Design review of a nanobody against an archaeal cyclase

Target cyclase sequence: MRYLFEKAIDLTHELYNGMPIYPGDPSPSFVSYATLGKNGVNLTKLTLGSHTGTHIDAPRHFILDGIGVDKIPPSKLVGEAYVCDMSGKPIGSGITDLDLQKKLEGKVAEDDIVICYTGCSEHWGDESVSSNYTYLTGNAAEYLFLKKVRAVGIDFLSVEKFRAPNPVAHKTLLRNGIFIIESLSRATKQFVGKRILMICMPIKLQNGDGAPSRIVGVPIRED

Starting nanobody (VHH) sequence: QVQLVETGGGLVQPGGSLRLSCTASGFEFKLYSMHWVRQAPGKGLEWLSSINALSYYISYADSVKGRFTISRDNAKNTLYLQMNSLQPDDTAVYFCARGYFKGDEPILDYWGQGTQVTVSS

In silico complex, binder last:
Amino acid sequence: MRYLFEKAIDLTHELYNGMPIYPGDPSPSFVSYATLGKNGVNLTKLTLGSHTGTHIDAPRHFILDGIGVDKIPPSKLVGEAYVCDMSGKPIGSGITDLDLQKKLEGKVAEDDIVICYTGCSEHWGDESVSSNYTYLTGNAAEYLFLKKVRAVGIDFLSVEKFRAPNPVAHKTLLRNGIFIIESLSRATKQFVGKRILMICMPIKLQNGDGAPSRIVGVPIRED
Amino acid sequence: QVQLVETGGGLVQPGGSLRLSCTASGFEFKLYSMHWVRQAPGKGLEWLSSINALSYYISYADSVKGRFTISRDNAKNTLYLQMNSLQPDDTAVYFCARGYFKGDEPILDYWGQGTQVTVSS
């Protein structure tokens, strides 16, 4: 088993003014604060949401006394992942426990990360998909807990059905100690059907309900 | 084999205190929520309290809130229930149970044999 760090692929969306956001979330702003010509240094003021772009959800997102993103142990934020192909599901439909069972049988061990590649990342910025993307059902989230995964990822804005009145997928994952990776970029497609090392360190925001993260996938080769 | 073994039950006078323990084996204790449930003579099961894997979600039934405290020690694979201000109505068999959450719903899949608590003057 060998990690090919020199071939790591960035799975992270670029942050910029006017970037796609979950509808109703804070609009990010990146404004020059100082310039080399005027001040002798380049410096940018960042204003962004805790769930802007590629990010990690912490239990505090949906659980009143839930731990913040600053309290997720570092050992949970680096681990081997299987990238599950869910792109055969119609956009806007729910991923079921049966869908996952068919794709994950024999592929996933306890304490693995599972990434659901839906293909919705190909539609990043498309407003019709931002309100009608592929999501995890409550039964799918329950199945992933029963497989004892450490984390679940998805290549779009949320694991949850758009504006669900009861966020059953988030609650099932987060109450059971499974953190969530959202808004992985389209580069995730390169790893479909493969086992990789995921590195997903979020900004250490004190008591954060989530935080942006620079996320990379590292190819694995048998020596 | 999943095993849950409750200890610490017994006879106590009204107003007294007891501390129950539940020792777990045969599974990854730190990955599961744990629960206390009781059954009074001639009555159905009554959920009392739940605590999730990392102890950041704790809930109590109204009947015991403020008197009972759930806790866990993941290093010792042990769940606790501290019971204060006990009254005759607290007389029951007390069970510990392993579970998880589906949304807001606790799912209890394995149970201990229970320990008797009797509160009488």

The site on the target is largely helical. One side presents Asn139, Glu142, Phe145 and Leu146, with Lys148 in the adjoining loop. A second helical stretch runs from Lys171 to Asn176 and includes Arg175, while Pro59, Ile63, Gly66 and Ile67 form a nonpolar patch. The starting binder sets CDR1 against Phe145 and Lys148, CDR2 against the nonpolar patch and Arg175, and CDR3 across both helical stretches.

Numbering is sequential along each chain and follows no antibody scheme. Each step makes one mutation in the incumbent, the best binder so far, and is judged against it. All structures and outcomes here are computed predictions, and none has been confirmed by experiment.

In step 1, swapping in p.Leu31Tyr is predicted to give a stronger binder. Leu31, in CDR1, only grazes target Glu110, Phe145 and Lys148, whereas the tyrosine rests against Lys148. The broad ring probably offers the hydrocarbon part of the lysine a better surface. This variant becomes the incumbent.

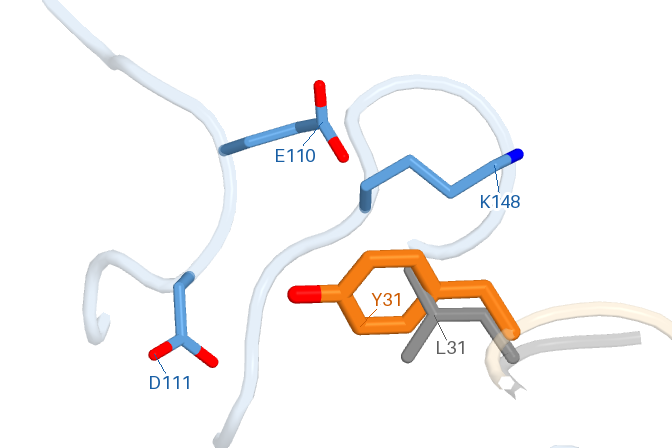
The p.Leu31Tyr mutation, with the old side chain in gray, the new one in orange, and target Glu110, Asp111 and Lys148 in blue. Dashes in these pictures mark polar contacts in a single prediction; the description keeps to bonds found in a majority of the models.

In step 2, the p.Tyr56Arg variant is modelled to bind far less tightly than the incumbent. Tyr56, in CDR2, lies on target Pro59, Ile63, Gly66 and Ile67 and hydrogen bonds to the backbone of Leu174 and Gly177. With arginine, the binder cannot be placed reliably. A flexible, charged side chain is likely a poor substitute for a ring on this nonpolar patch, and Tyr56 stays.

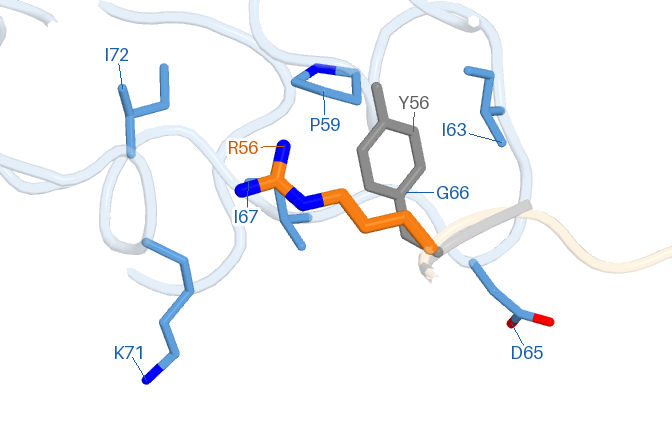
The p.Tyr56Arg variant laid onto the earlier pose, near target Pro59, Ile63, Gly66 and Ile67.

In step 3, the p.Phe101Leu change seems to hurt predicted binding badly. Phe101, in CDR3, leans on target Arg175, and its backbone hydrogen bonds to Asn176. The leucine variant yields no trustworthy binding geometry. Leucine is also hydrophobic and could make the same backbone bond, so the missing feature may be a flat aromatic face against the arginine. Phe101 is kept.

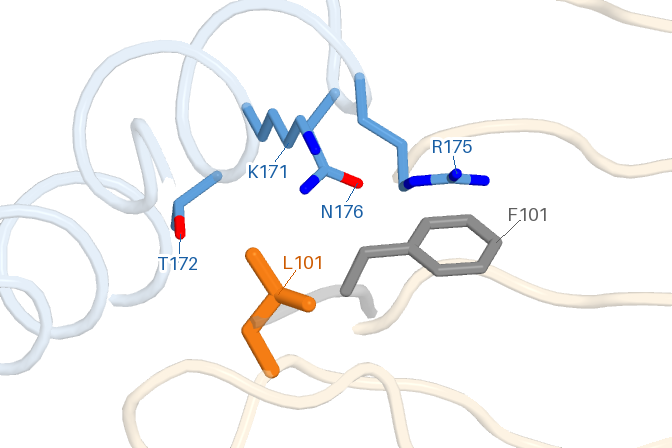
The p.Phe101Leu mutation with target Lys171, Thr172, Arg175 and Asn176.

In step 4, introducing p.Tyr100Arg is expected to leave a far weaker binder. Tyr100, in CDR3, hydrogen bonds to target Glu142 and packs against Glu142, Phe145 and Leu146. Arginine could in principle pair with the glutamate, but no dependable complex emerges. This suggests that covering the hydrophobic neighbors matters, and the incumbent stands.

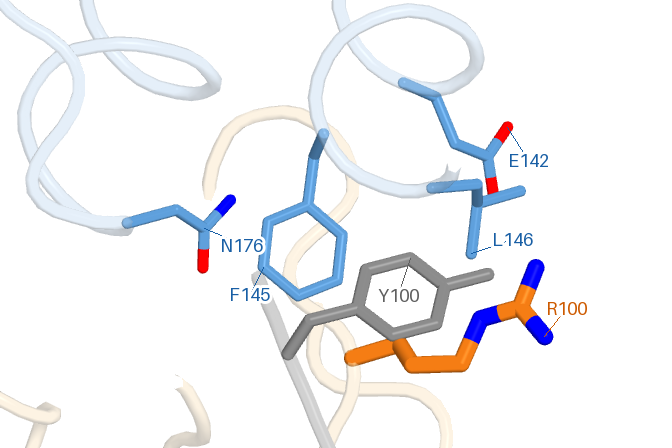
The p.Tyr100Arg variant overlaid on the earlier pose, with target Glu142, Phe145, Leu146 and Asn176.

In step 5, the complex with the p.Tyr57Arg variant is predicted to be much looser than the incumbent's. Tyr57, in CDR2, sits against target Ile63 and Arg175, while the variant's placement is uncertain. Arginine removes the ring and would bring a positive charge close to Arg175, and either could be costly. The mutation is dropped.

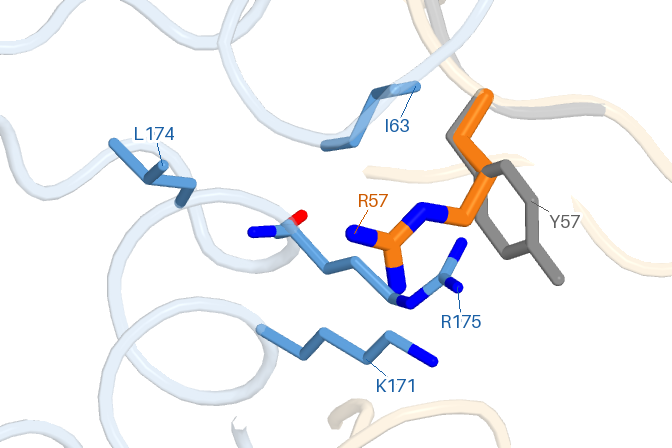
The p.Tyr57Arg variant laid onto the earlier pose, with target Ile63, Lys171, Leu174 and Arg175.

In step 6, the p.Leu54Glu change appears to help computed binding. Leu54, in CDR2, has no consistent partner on the target, but the glutamate forms a salt bridge with target Lys76. Elsewhere, binder Lys102 picks up packing against target Asn139. The gain plausibly comes from turning an idle hydrophobic side chain into half of a charge pair. Glu54 joins Tyr31 in the incumbent.

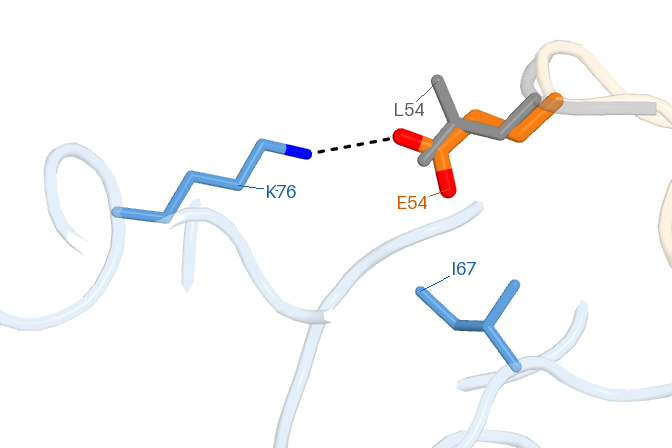
The p.Leu54Glu mutation with target Ile67 and Lys76.

In step 7, swapping in p.Tyr57Lys is predicted to weaken the binder greatly. The tyrosine's packing on target Ile63 and Arg175 gives way to a complex too uncertain to interpret. Lysine and arginine fare alike here, which fits either a need for the ring or an intolerance of positive charge and does not separate the two. Tyr57 remains.

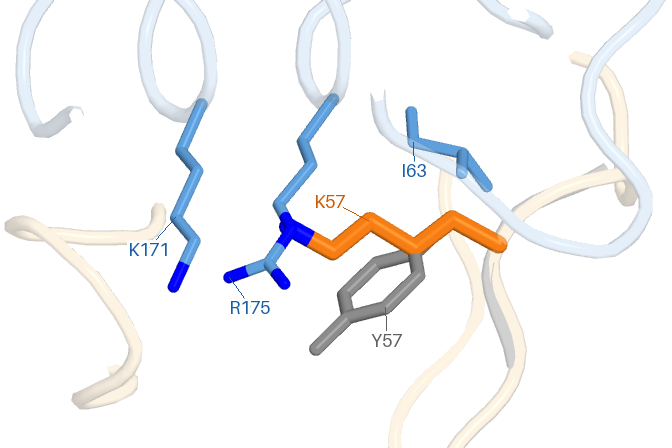
The p.Tyr57Lys variant overlaid on the earlier pose, with target Ile63, Lys171 and Arg175.

In step 8, the p.Ala53Asn variant is modelled to bind far more tightly than the incumbent. Ala53, in CDR2, makes no lasting contact, and the asparagine only brushes target Arg175, Asn176 and Gly177. Such light contacts do not explain so large a gain, though the amide may suit this polar edge or steady the binder's loop. Asn53 is carried forward with Tyr31 and Glu54.

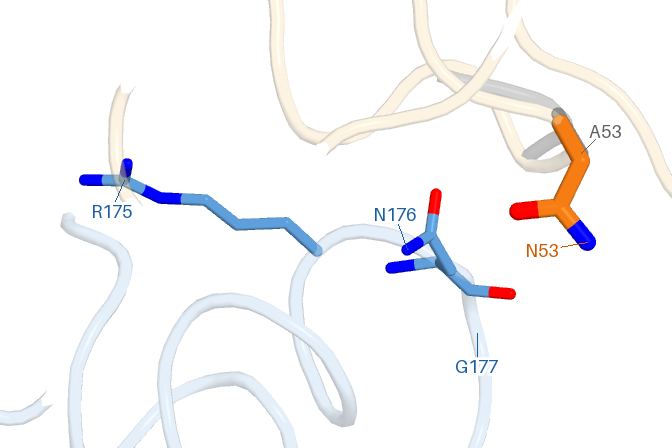
The p.Ala53Asn mutation with target Arg175, Asn176 and Gly177.

In step 9, the p.Tyr100Thr change seems to do severe harm to predicted binding. Where Tyr100 spans target Glu142, Phe145 and Leu146, threonine leaves the binder without a convincing position. It retains a hydroxyl but is probably too short to reach Glu142 or cover the hydrophobic pair. Together with the arginine result, this points to a need for the ring, and Tyr100 is retained.

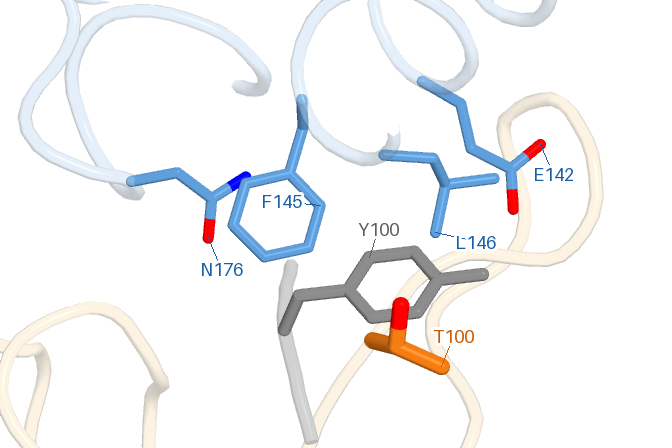
The p.Tyr100Thr variant laid onto the earlier pose, with target Glu142, Phe145, Leu146 and Asn176.

In step 10, introducing p.Tyr32Trp is expected to leave an about equally good binder. Both side chains at this CDR1 position lie against target Phe145 and Lys148, but tryptophan lacks the tyrosine's hydrogen bond to Lys148. Either that bond contributes little or the larger ring makes up for it. The incumbent keeps Tyr32.

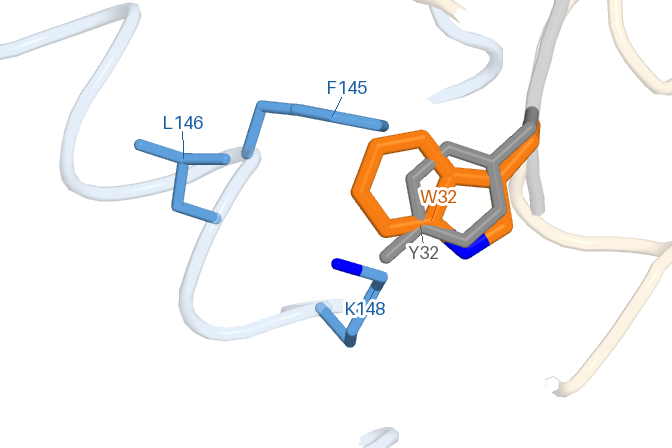
The p.Tyr32Trp mutation with target Phe145, Leu146 and Lys148.

In step 11, the complex with the p.Asn52Tyr variant is computed to be far weaker than the incumbent's. Asn52, in CDR2, hydrogen bonds to the backbone of target Arg175. The tyrosine both hydrogen bonds to Arg175 and packs against it, but binder Tyr56 loses its hold on target Pro59, Ile63 and Gly66. The added bulk seems to buy a local contact by shifting Tyr56 on the nonpolar patch. Asn52 stays.

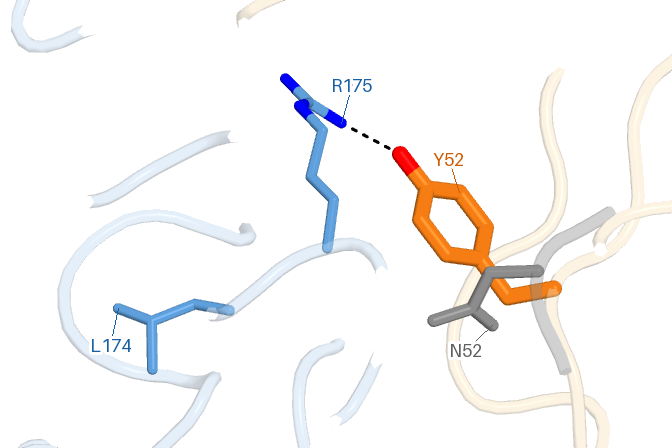
The p.Asn52Tyr mutation with target Leu174 and Arg175.

In step 12, the p.Asp104Gln change appears to hurt modelled binding. Asp104, in CDR3, rests on target Lys171 and forms salt bridges with both Lys171 and Arg175. Neutral glutamine makes only glancing contact with them, so the lost charge pairing is the likely cause. The mutation is not kept.

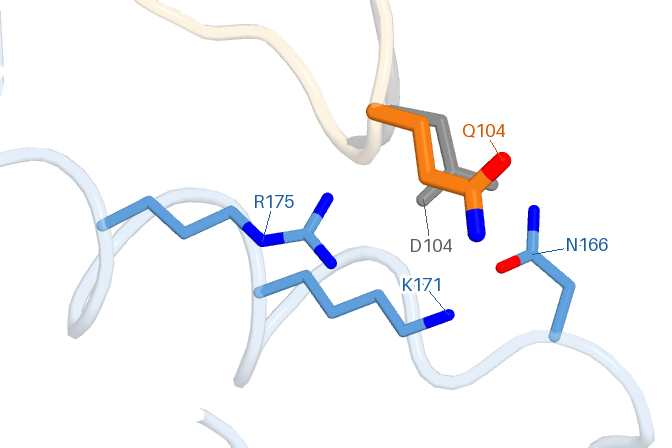
The p.Asp104Gln mutation with target Asn166, Lys171 and Arg175.

In step 13, swapping in p.Asn53Thr is predicted to give a much weaker binder. Threonine still skims target Asn176 and Gly177 but no longer reaches Arg175, and the salt bridge from binder Glu54 to target Lys76 disappears. That bridge forms with either alanine or asparagine at position 53, so threonine's branching next to the backbone may distort the loop. Asn53 remains.

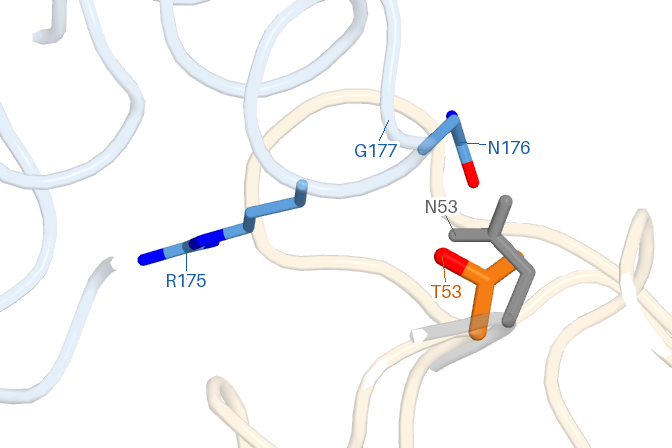
The p.Asn53Thr mutation with target Arg175, Asn176 and Gly177.

In step 14, the p.Tyr56Lys variant is expected to bind far less tightly than the incumbent. It gives up the ring that covers the target's nonpolar patch and the side chain that reaches the backbone of Leu174 and Gly177, and no reliable arrangement takes their place. As with arginine, a flexible cation seems ill suited to this surface. The incumbent is unchanged.

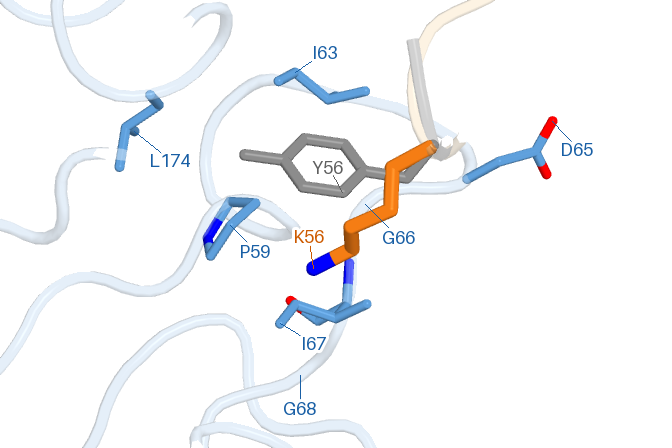
The p.Tyr56Lys variant overlaid on the earlier pose, with target Pro59, Ile63, Gly66, Ile67 and Leu174.

The best design overall carries p.Leu31Tyr, p.Ala53Asn and p.Leu54Glu. It is predicted to bind far better than the starting nanobody, and its interface is modelled with confidence.

Final sequence: QVQLVETGGGLVQPGGSLRLSCTASGFEFKYYSMHWVRQAPGKGLEWLSSINNESYYISYADSVKGRFTISRDNAKNTLYLQMNSLQPDDTAVYFCARGYFKGDEPILDYWGQGTQVTVSS

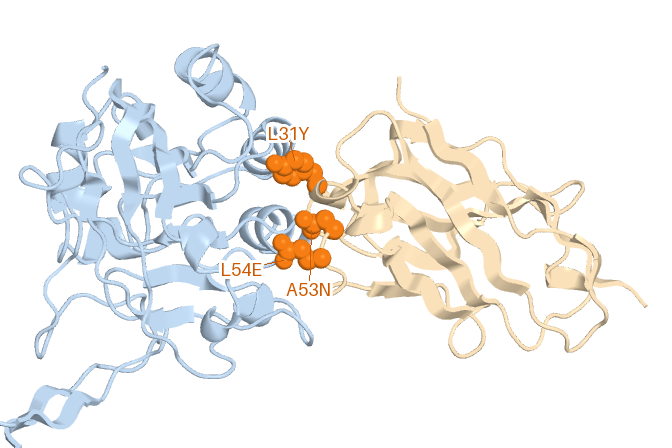
The whole final complex, with the target in pale blue, the binder in pale orange and the side chains that differ from the start as orange spheres.

Against this target, the predictions favor an interface carried by four aromatic binder residues: Tyr56 on the nonpolar patch, Tyr57 on Ile63 and Arg175, Tyr100 across Glu142, Phe145 and Leu146, and Phe101 on Arg175. Around them, they favor acidic side chains facing the target's basic ones, with Glu54 at Lys76 and Asp104 at Lys171 and Arg175. Rings also suit CDR1 near target Lys148, with tyrosine at 31 and either tyrosine or tryptophan at 32. In CDR2, asparagine is the best of the residues tried at both 52 and 53. Binder Lys102 pairs with target Glu142, and the backbone of binder Gly103 bonds to target Thr172 and Arg175, but neither position has been varied.

The predictions argue against positive side chains in place of the tyrosines at 56, 57 and 100, and against smaller, nonaromatic ones at 100 and 101. They also disfavor a bulky ring at 52, threonine at 53 and loss of the negative charge at 104.